A binder that approaches the exposed strands of a protein faces a mixed chemical problem: it must cover nonpolar side chains while finding partners for nearby charges and backbone groups. Here the target is an FAD-binding FR-type domain-containing protein from Tannerella, possibly just one domain of it, and the binder is a nanobody. None of these nanobodies has been made or assayed; all structures and binding effects are computed.

Target sequence: MKEIRLNQVREREWISESFAPEKAAITLRVEFEAQTPGNSLVVERSITGTDWVVAAIVAGYGSDARTQEFGVDGITRGQQLRLVAGAPAKGMYIE

Starting nanobody: QVQLVESGGGSVQAGGSLRLSCAASGQIDGFLLVGWFRQAPGKEREGVAALLQPFGRTYYADSVKGRFTVSLDNAKNTVYLQMNSLKPEDTALYYCAALEQGGGVINVAGGKFYWGQGTQVTVSA

In silico complex, binder last:
Amino acid sequence: MKEIRLNQVREREWISESFAPEKAAITLRVEFEAQTPGNSLVVERSITGTDWVVAAIVAGYGSDARTQEFGVDGITRGQQLRLVAGAPAKGMYIE
Amino acid sequence: QVQLVESGGGSVQAGGSLRLSCAASGQIDGFLLVGWFRQAPGKEREGVAALLQPFGRTYYADSVKGRFTVSLDNAKNTVYLQMNSLKPEDTALYYCAALEQGGGVINVAGGKFYWGQGTQVTVSA
């Protein structure tokens, strides 16, 4: 289990430090400080560490839960991931 | 079913500006992820800009950063691409694409998108 800290970078934007899983799939768990409106979480990926694109979106009904747990797959070697949240949260992942 | 219709294309000289629009109709409750792609003759289609709701995060190709701006009018279900400082290499057919909505987690690489028919942009030297 590896912990992921999110830091506030703007009024409505929390971004984690990047992390690089060794396996092609991980399970992420994200805990928000409060129950949030839906669609508040994005997983971004980058090979370069500077050019980020969307990898996964937690969206739609049920996405307002304080605890969200989901899988991300298709991770290639050397790929970096990060979390972007619209509210204060912390994360963790397992491989 | 969702229909996407692009407009605002045309011919302009280098250094000029154009604003593209993408209007959505049909069974749609706004946009989750919507973006612009382009394809020049003899080239593969490439991503240009995208907007992610609900917190309005935007993404741009390096070739257009600082020149193009994507924006959204939720009341009209319309996404825009403001293109400034246009260059001849921006000449392409521009497409709007929107991620098919669903609940839960969406892995974008495997997601289904609705596509528009495209609008031509031609930039003369």

Numbering runs sequentially along each chain, not by an antibody scheme. Substitutions are always in the binder, and each design is compared with its parent, the best design so far.

At the start, the binder's CDR1 and CDR2 loops cover nonpolar target residues such as Val42 and Ile57, while CDR2 also meets the target's Glu13 and Glu44. CDR3 pairs its backbone with a target strand at Ala55, Ile57 and Ala59.

## Design 1: positions 55 and 59

With aspartate in place of Phe55 and phenylalanine in place of Tyr59, both in CDR2, predicted binding is greatly reduced. In the parent, Phe55 lies against the target's Ser40, Val42, Val84 and Gly86, and Tyr59 hydrogen-bonds to target Glu44. The variant has no reliable placement. A charge on a largely nonpolar patch and the missing hydroxyl could each be responsible.

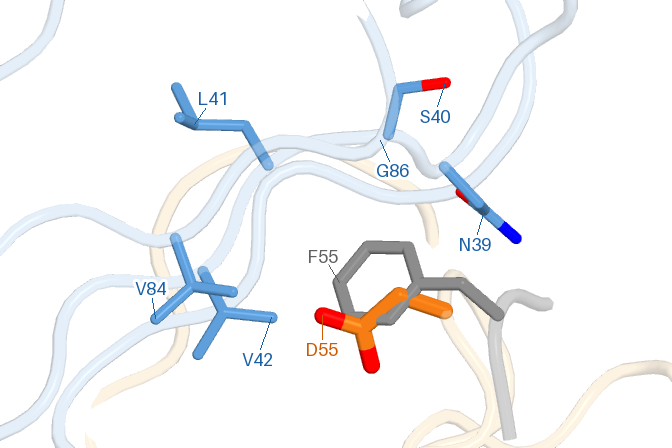
Aspartate in place of Phe55, laid onto the parent's pose near target Ser40, Val42 and Val84, with the old side chain gray, the new one orange and target residues blue. The close-ups each come from a single predicted structure, whose polar contacts are dashed; some don't hold up in repeat predictions, and the text doesn't count them.

## Design 2: positions 105 and 108

Phenylalanine in place of Val105 and tryptophan in place of Val108 bring a large predicted loss. These CDR3 valines rest on the target, the first on Val58 and Phe70, the second on Val54, Ala55 and Ile57. The model cannot place the variant with confidence, perhaps because bulky rings hold the paired backbones apart.

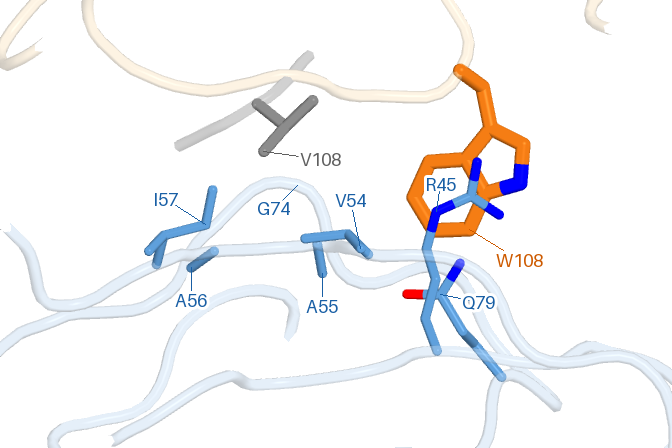
Tryptophan in place of Val108, laid onto the parent's pose near target Val54, Ala55 and Ile57.

## Design 3: positions 55 and 106

Given threonine in place of Phe55 and methionine in place of Ile106, the nanobody is predicted to bind far more weakly. Its position on the target becomes uncertain. Threonine offers less nonpolar surface to target Val42, while methionine lacks the beta-branching that may help CDR3 pair with target Ile57. Either could explain the loss.

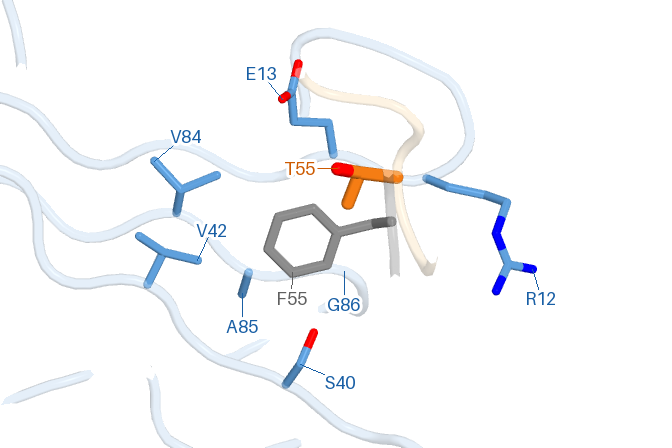
Threonine in place of Phe55, with target Ser40, Val42 and Val84.

## Design 4: position 32

Isoleucine in place of Leu32, in CDR1, leaves predicted binding essentially unchanged. Both isomers lean on the target's Ile57, so this contact appears indifferent to where the side chain branches. The parent keeps leucine.

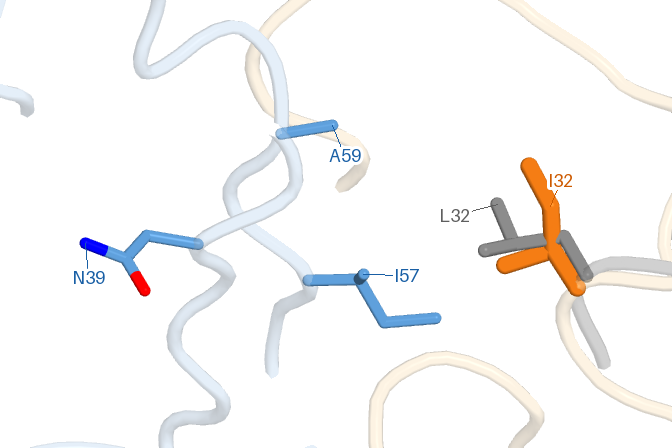
Isoleucine in place of Leu32, with target Asn39, Ile57 and Ala59.

## Design 5: positions 54 and 106

With glutamine in place of Pro54 and arginine in place of Ile106, predicted binding is much weaker. Pro54 makes no consistent target contact in this parent, but its ring may shape CDR2. Arginine puts a long, charged side chain where CDR3 pairs with target Ile57. No dependable complex emerges, and the effects cannot be separated.

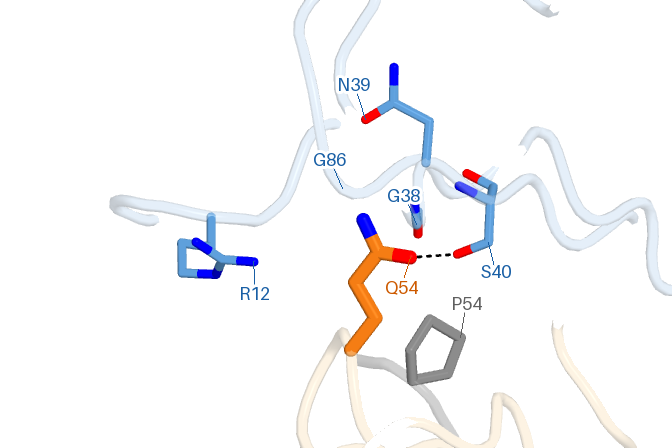
Glutamine in place of Pro54, with target Asn39, Ser40 and Gly86.

## Design 6: positions 104 and 106

With leucine in place of Gly104 and valine in place of Ile106, predicted binding is improved. These CDR3 positions keep their backbone hydrogen bonds to target Ala59 and Ile57, respectively, and the binder's Phe55 now also reaches target Leu41. The contacts explain little, though replacing flexible glycine while retaining a beta-branched residue might steady the strand. The pair carries forward as the new parent.

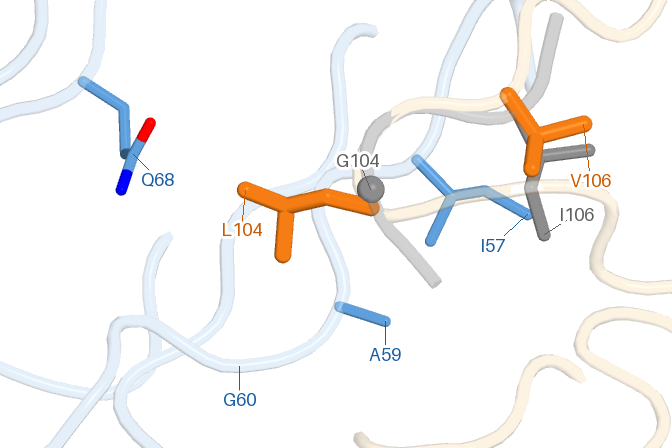
Leucine in place of Gly104 and valine in place of Ile106, with target Ile57, Ala59 and Gln68.

## Design 7: positions 52 and 59

Serine in place of Leu52 and arginine in place of Tyr59 sharply reduce predicted binding. In CDR2, Leu52 spans the target's Val42 and Ile57, while Tyr59 both bonds to target Glu44 and covers Trp52 and Val54. Arginine could in principle pair with the glutamate, but no convincing arrangement appears. Lost nonpolar packing at either position is a plausible cause.

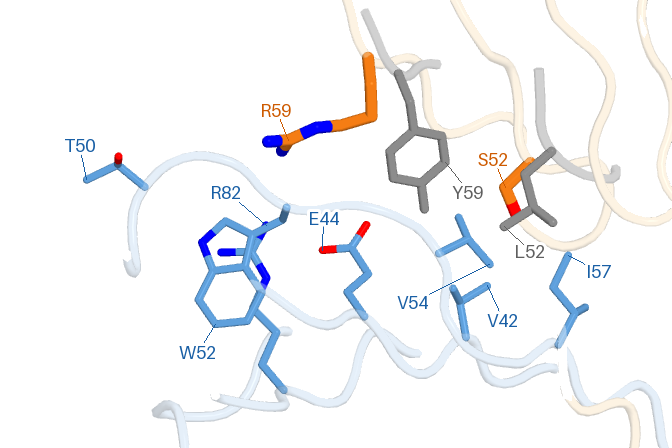
Serine in place of Leu52 and arginine in place of Tyr59, with target Val42, Glu44, Trp52 and Ile57.

## Design 8: position 99

Phenylalanine in place of Leu99, at the base of CDR3, produces a large predicted loss. The leucine only grazes the target's Ile57, yet the variant cannot be placed reliably. So light a contact hardly explains this; the ring may instead disturb the nanobody's own loop packing.

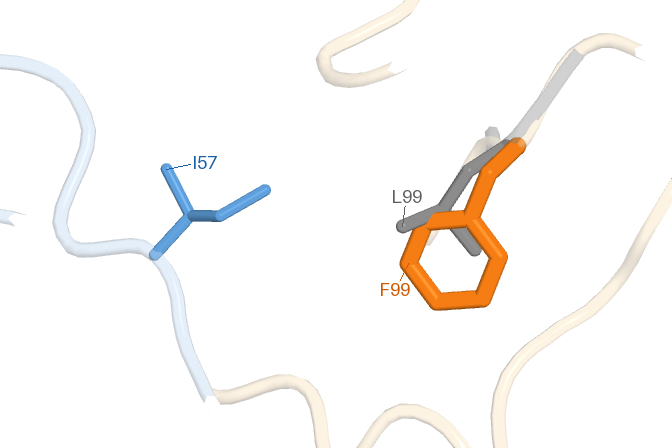
Phenylalanine in place of Leu99, laid onto the parent's pose beside target Ile57.

## Design 9: position 55

With valine in place of Phe55, the design is predicted to bind much more weakly. The parent's ring covers the target's Ser40, Leu41, Val42, Ala85 and Gly86, whereas the variant finds no well-defined position. Nonpolar character alone is evidently insufficient, and valine may be too short for this patch.

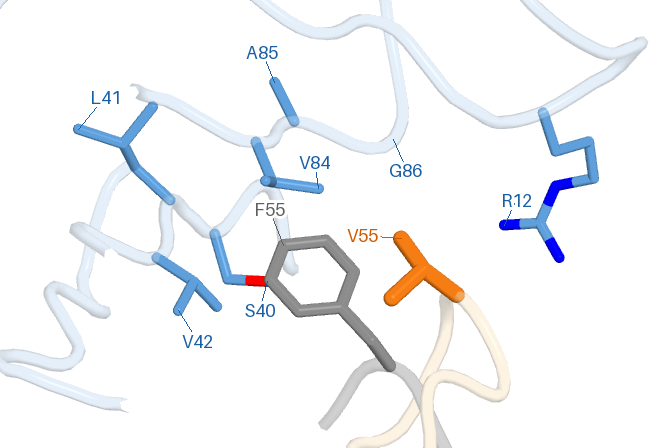
Valine in place of Phe55, with target Ser40, Leu41, Val42 and Ala85.

## Design 10: positions 54 and 57

Tyrosine in place of Pro54 and tryptophan in place of Arg57 make predicted binding far weaker. In this parent's CDR2, Pro54 touches target Ser40, and Arg57 forms salt bridges with target Glu13 and Glu44, despite the like charge of target Arg82 nearby. The variant's placement is uncertain. Tryptophan cannot supply those salt bridges, though losing the proline may also matter.

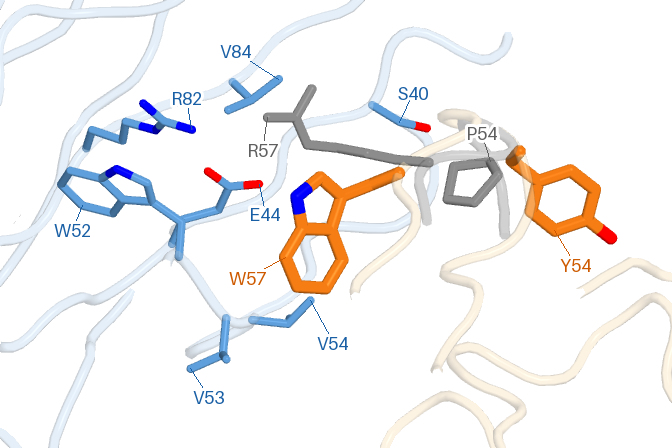
Tyrosine in place of Pro54 and tryptophan in place of Arg57, laid onto the parent's pose near target Ser40, Glu44 and Arg82.

## Design 11: positions 102 and 107

Threonine in place of Gly102 and arginine in place of Asn107, both in CDR3, give a predicted gain. Position 102 has no lasting target contact before or after. Asn107 hydrogen-bonds to the backbone of target Gly71 and Asp73; arginine keeps only the Gly71 link, while the binder's Leu104 gains packing against target Gln68. A subtle resettling of the loop may be responsible, but neither substitution can be credited alone. Both pass into the new parent.

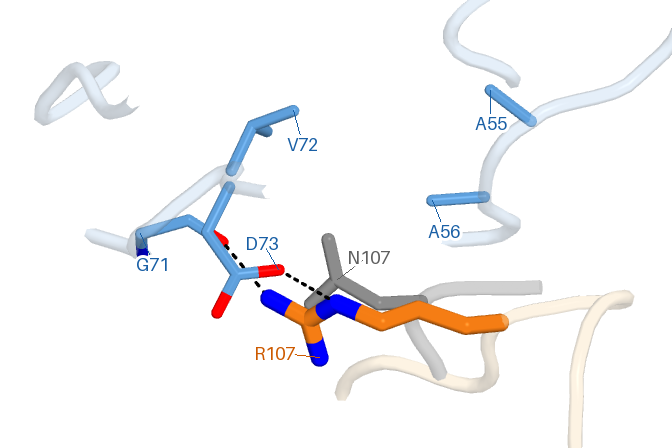
Arginine in place of Asn107, with target Ala56, Gly71 and Asp73.

## Design 12: position 52

With proline in place of Leu52, predicted binding falls steeply. Leucine sits firmly against the target's Val42 and Ile57, whereas proline only brushes these and Val54. The binder's Leu33 picks up contact with target Ile57, apparently without compensating. Proline probably lacks the necessary reach and may also distort CDR2.

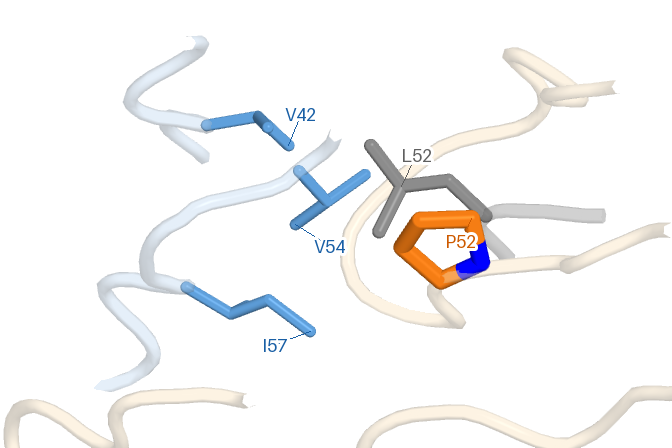
Proline in place of Leu52, with target Val42, Val54 and Ile57.

## Design 13: positions 105 and 106

Tryptophan in place of Val105 and phenylalanine in place of Val106 cause a large predicted loss. In the parent, Val105 packs against target Val58 and Phe70, and Val106 pairs with the backbone of target Ile57. The variant yields no trustworthy complex. As in design 2, aromatic rings may crowd this stretch of CDR3.

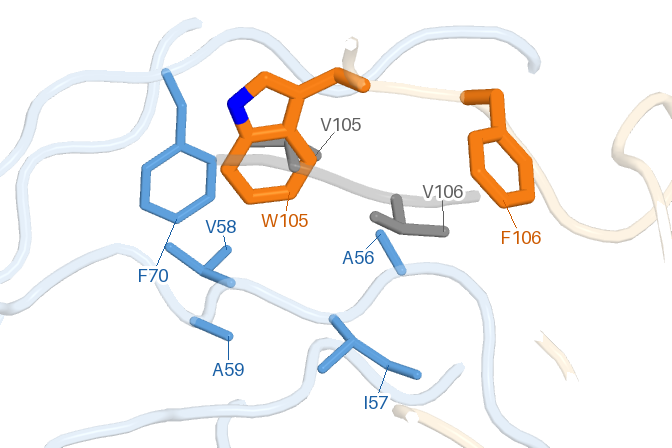
Tryptophan in place of Val105 and phenylalanine in place of Val106, laid onto the parent's pose near target Ile57, Val58 and Phe70.

## Design 14: position 55

With isoleucine in place of Phe55, predicted binding is stronger. Isoleucine keeps contact with the target's Ser40, Leu41, Val42 and Ala85 but gives up Val84 and Gly86, and the binder's Pro54 leaves target Ser40. Fit may therefore matter more than the extent of contact. Isoleucine's extra carbon could provide reach that valine lacks, although valine was tried in an earlier parent. This design becomes the parent.

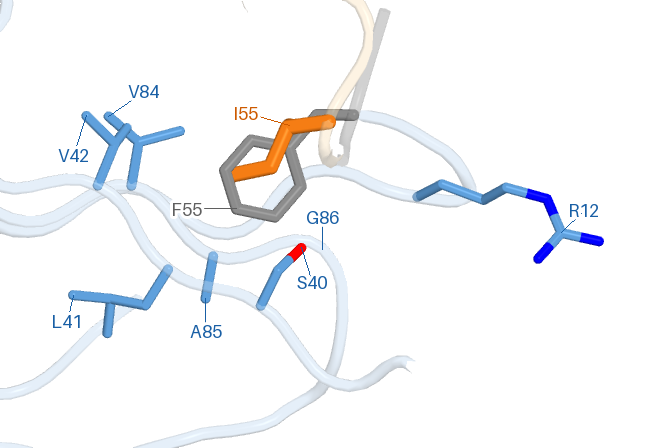
Isoleucine in place of Phe55, with target Ser40, Leu41, Val42 and Ala85.

## Design 15: positions 52 and 107

With phenylalanine in place of Leu52 and lysine in place of Arg107, predicted binding is reduced. Lysine preserves the hydrogen bond to target Gly71. Phe52 adds target Leu41 to the leucine's contacts, but the binder's Ile55 loses target Ser40, Leu41 and Val42, and its Arg57 approaches the like charge of target Arg10. The ring seems to displace its neighbor, though lysine may contribute to the loss.

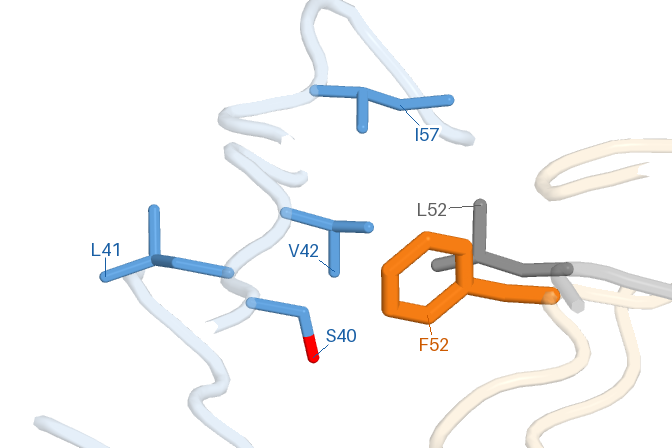
Phenylalanine in place of Leu52, with target Leu41, Val42 and Ile57.

## Design 16: position 107

Given histidine in place of Arg107, the nanobody is predicted to bind more tightly. The hydrogen bond to the backbone of target Gly71 gives way to packing against target Ala56. A compact ring may suit the surface beside this small residue better than a long, flexible cation does. Histidine joins the parent.

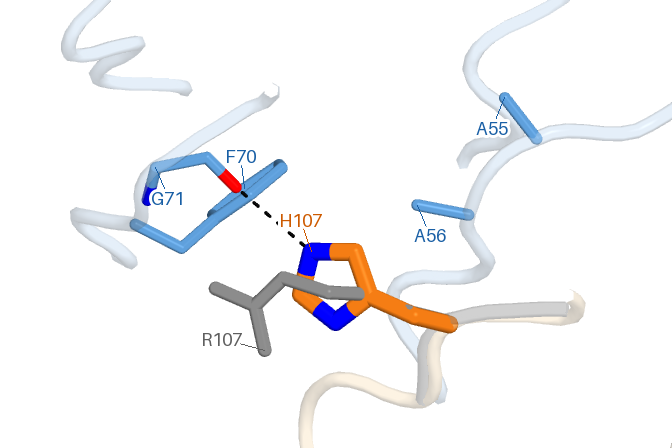
Histidine in place of Arg107, with target Ala56, Phe70 and Gly71.

## Design 17: position 55

Proline in place of Ile55 greatly weakens predicted binding. Of the patch that isoleucine covers, only a glancing contact with target Ser40 remains. The binder's Tyr59 also loses target Trp52, and its framework Lys65 loses a salt bridge to target Asp51. These wider changes suggest that proline shifts CDR2 as well as shortening the side chain.

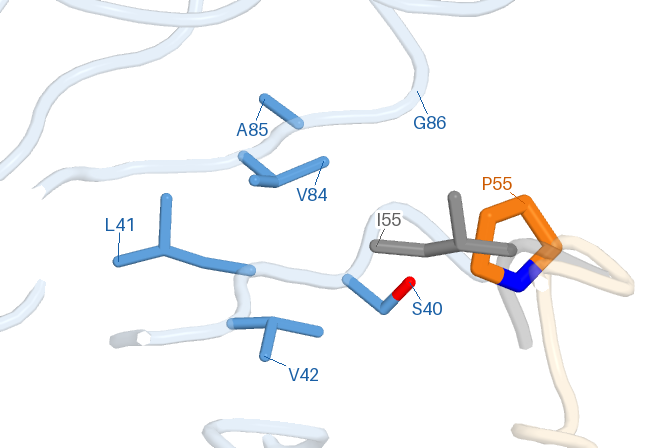
Proline in place of Ile55, with target Ser40, Leu41, Val42 and Ala85.

## What the predictions favor

Design 16 is the best overall, with a confidently modelled interface and predicted binding far stronger than at the start. It carries Ile55, Thr102, Leu104, Val106 and His107.

Final nanobody: QVQLVESGGGSVQAGGSLRLSCAASGQIDGFLLVGWFRQAPGKEREGVAALLQPIGRTYYADSVKGRFTVSLDNAKNTVYLQMNSLKPEDTALYYCAALEQTGLVVHVAGGKFYWGQGTQVTVSA

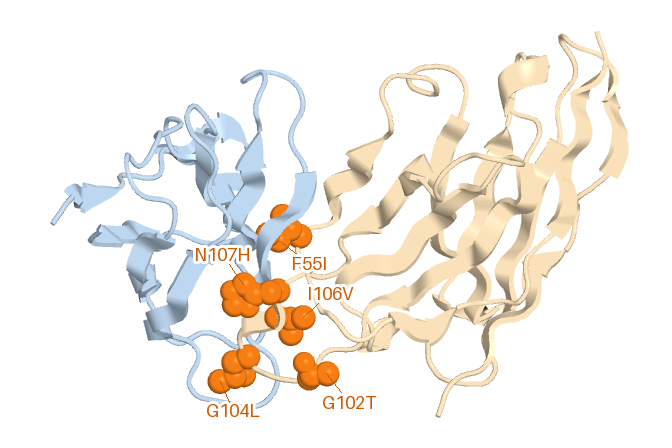
The final complex, with the target pale blue, the binder pale orange and the side chains that differ from the start as orange spheres.

In CDR2, the predictions favor medium-sized aliphatic side chains: Leu52 across the target's Val42 and Ile57, and Ile55 against its Ser40, Leu41, Val42 and Ala85. Smaller residues or proline fare poorly at either position. Beside them, the binder's Arg57 answers target Glu13 and Glu44, and its Tyr59 combines a bond to Glu44 with nonpolar packing. Both appear worth keeping, though neither was changed alone. In CDR1, leucine or isoleucine serves at position 32.

In CDR3, the favored arrangement pairs the backbones of Leu104, Val106 and Val108 with the target's Ala59, Ile57 and Ala55, while Val105 rests on target Phe70 and His107 on target Ala56. The predictions argue against phenylalanine at position 99 and, less directly because those substitutions came in pairs, against large aromatics at 105, 106 and 108 or long, unbranched replacements at 106.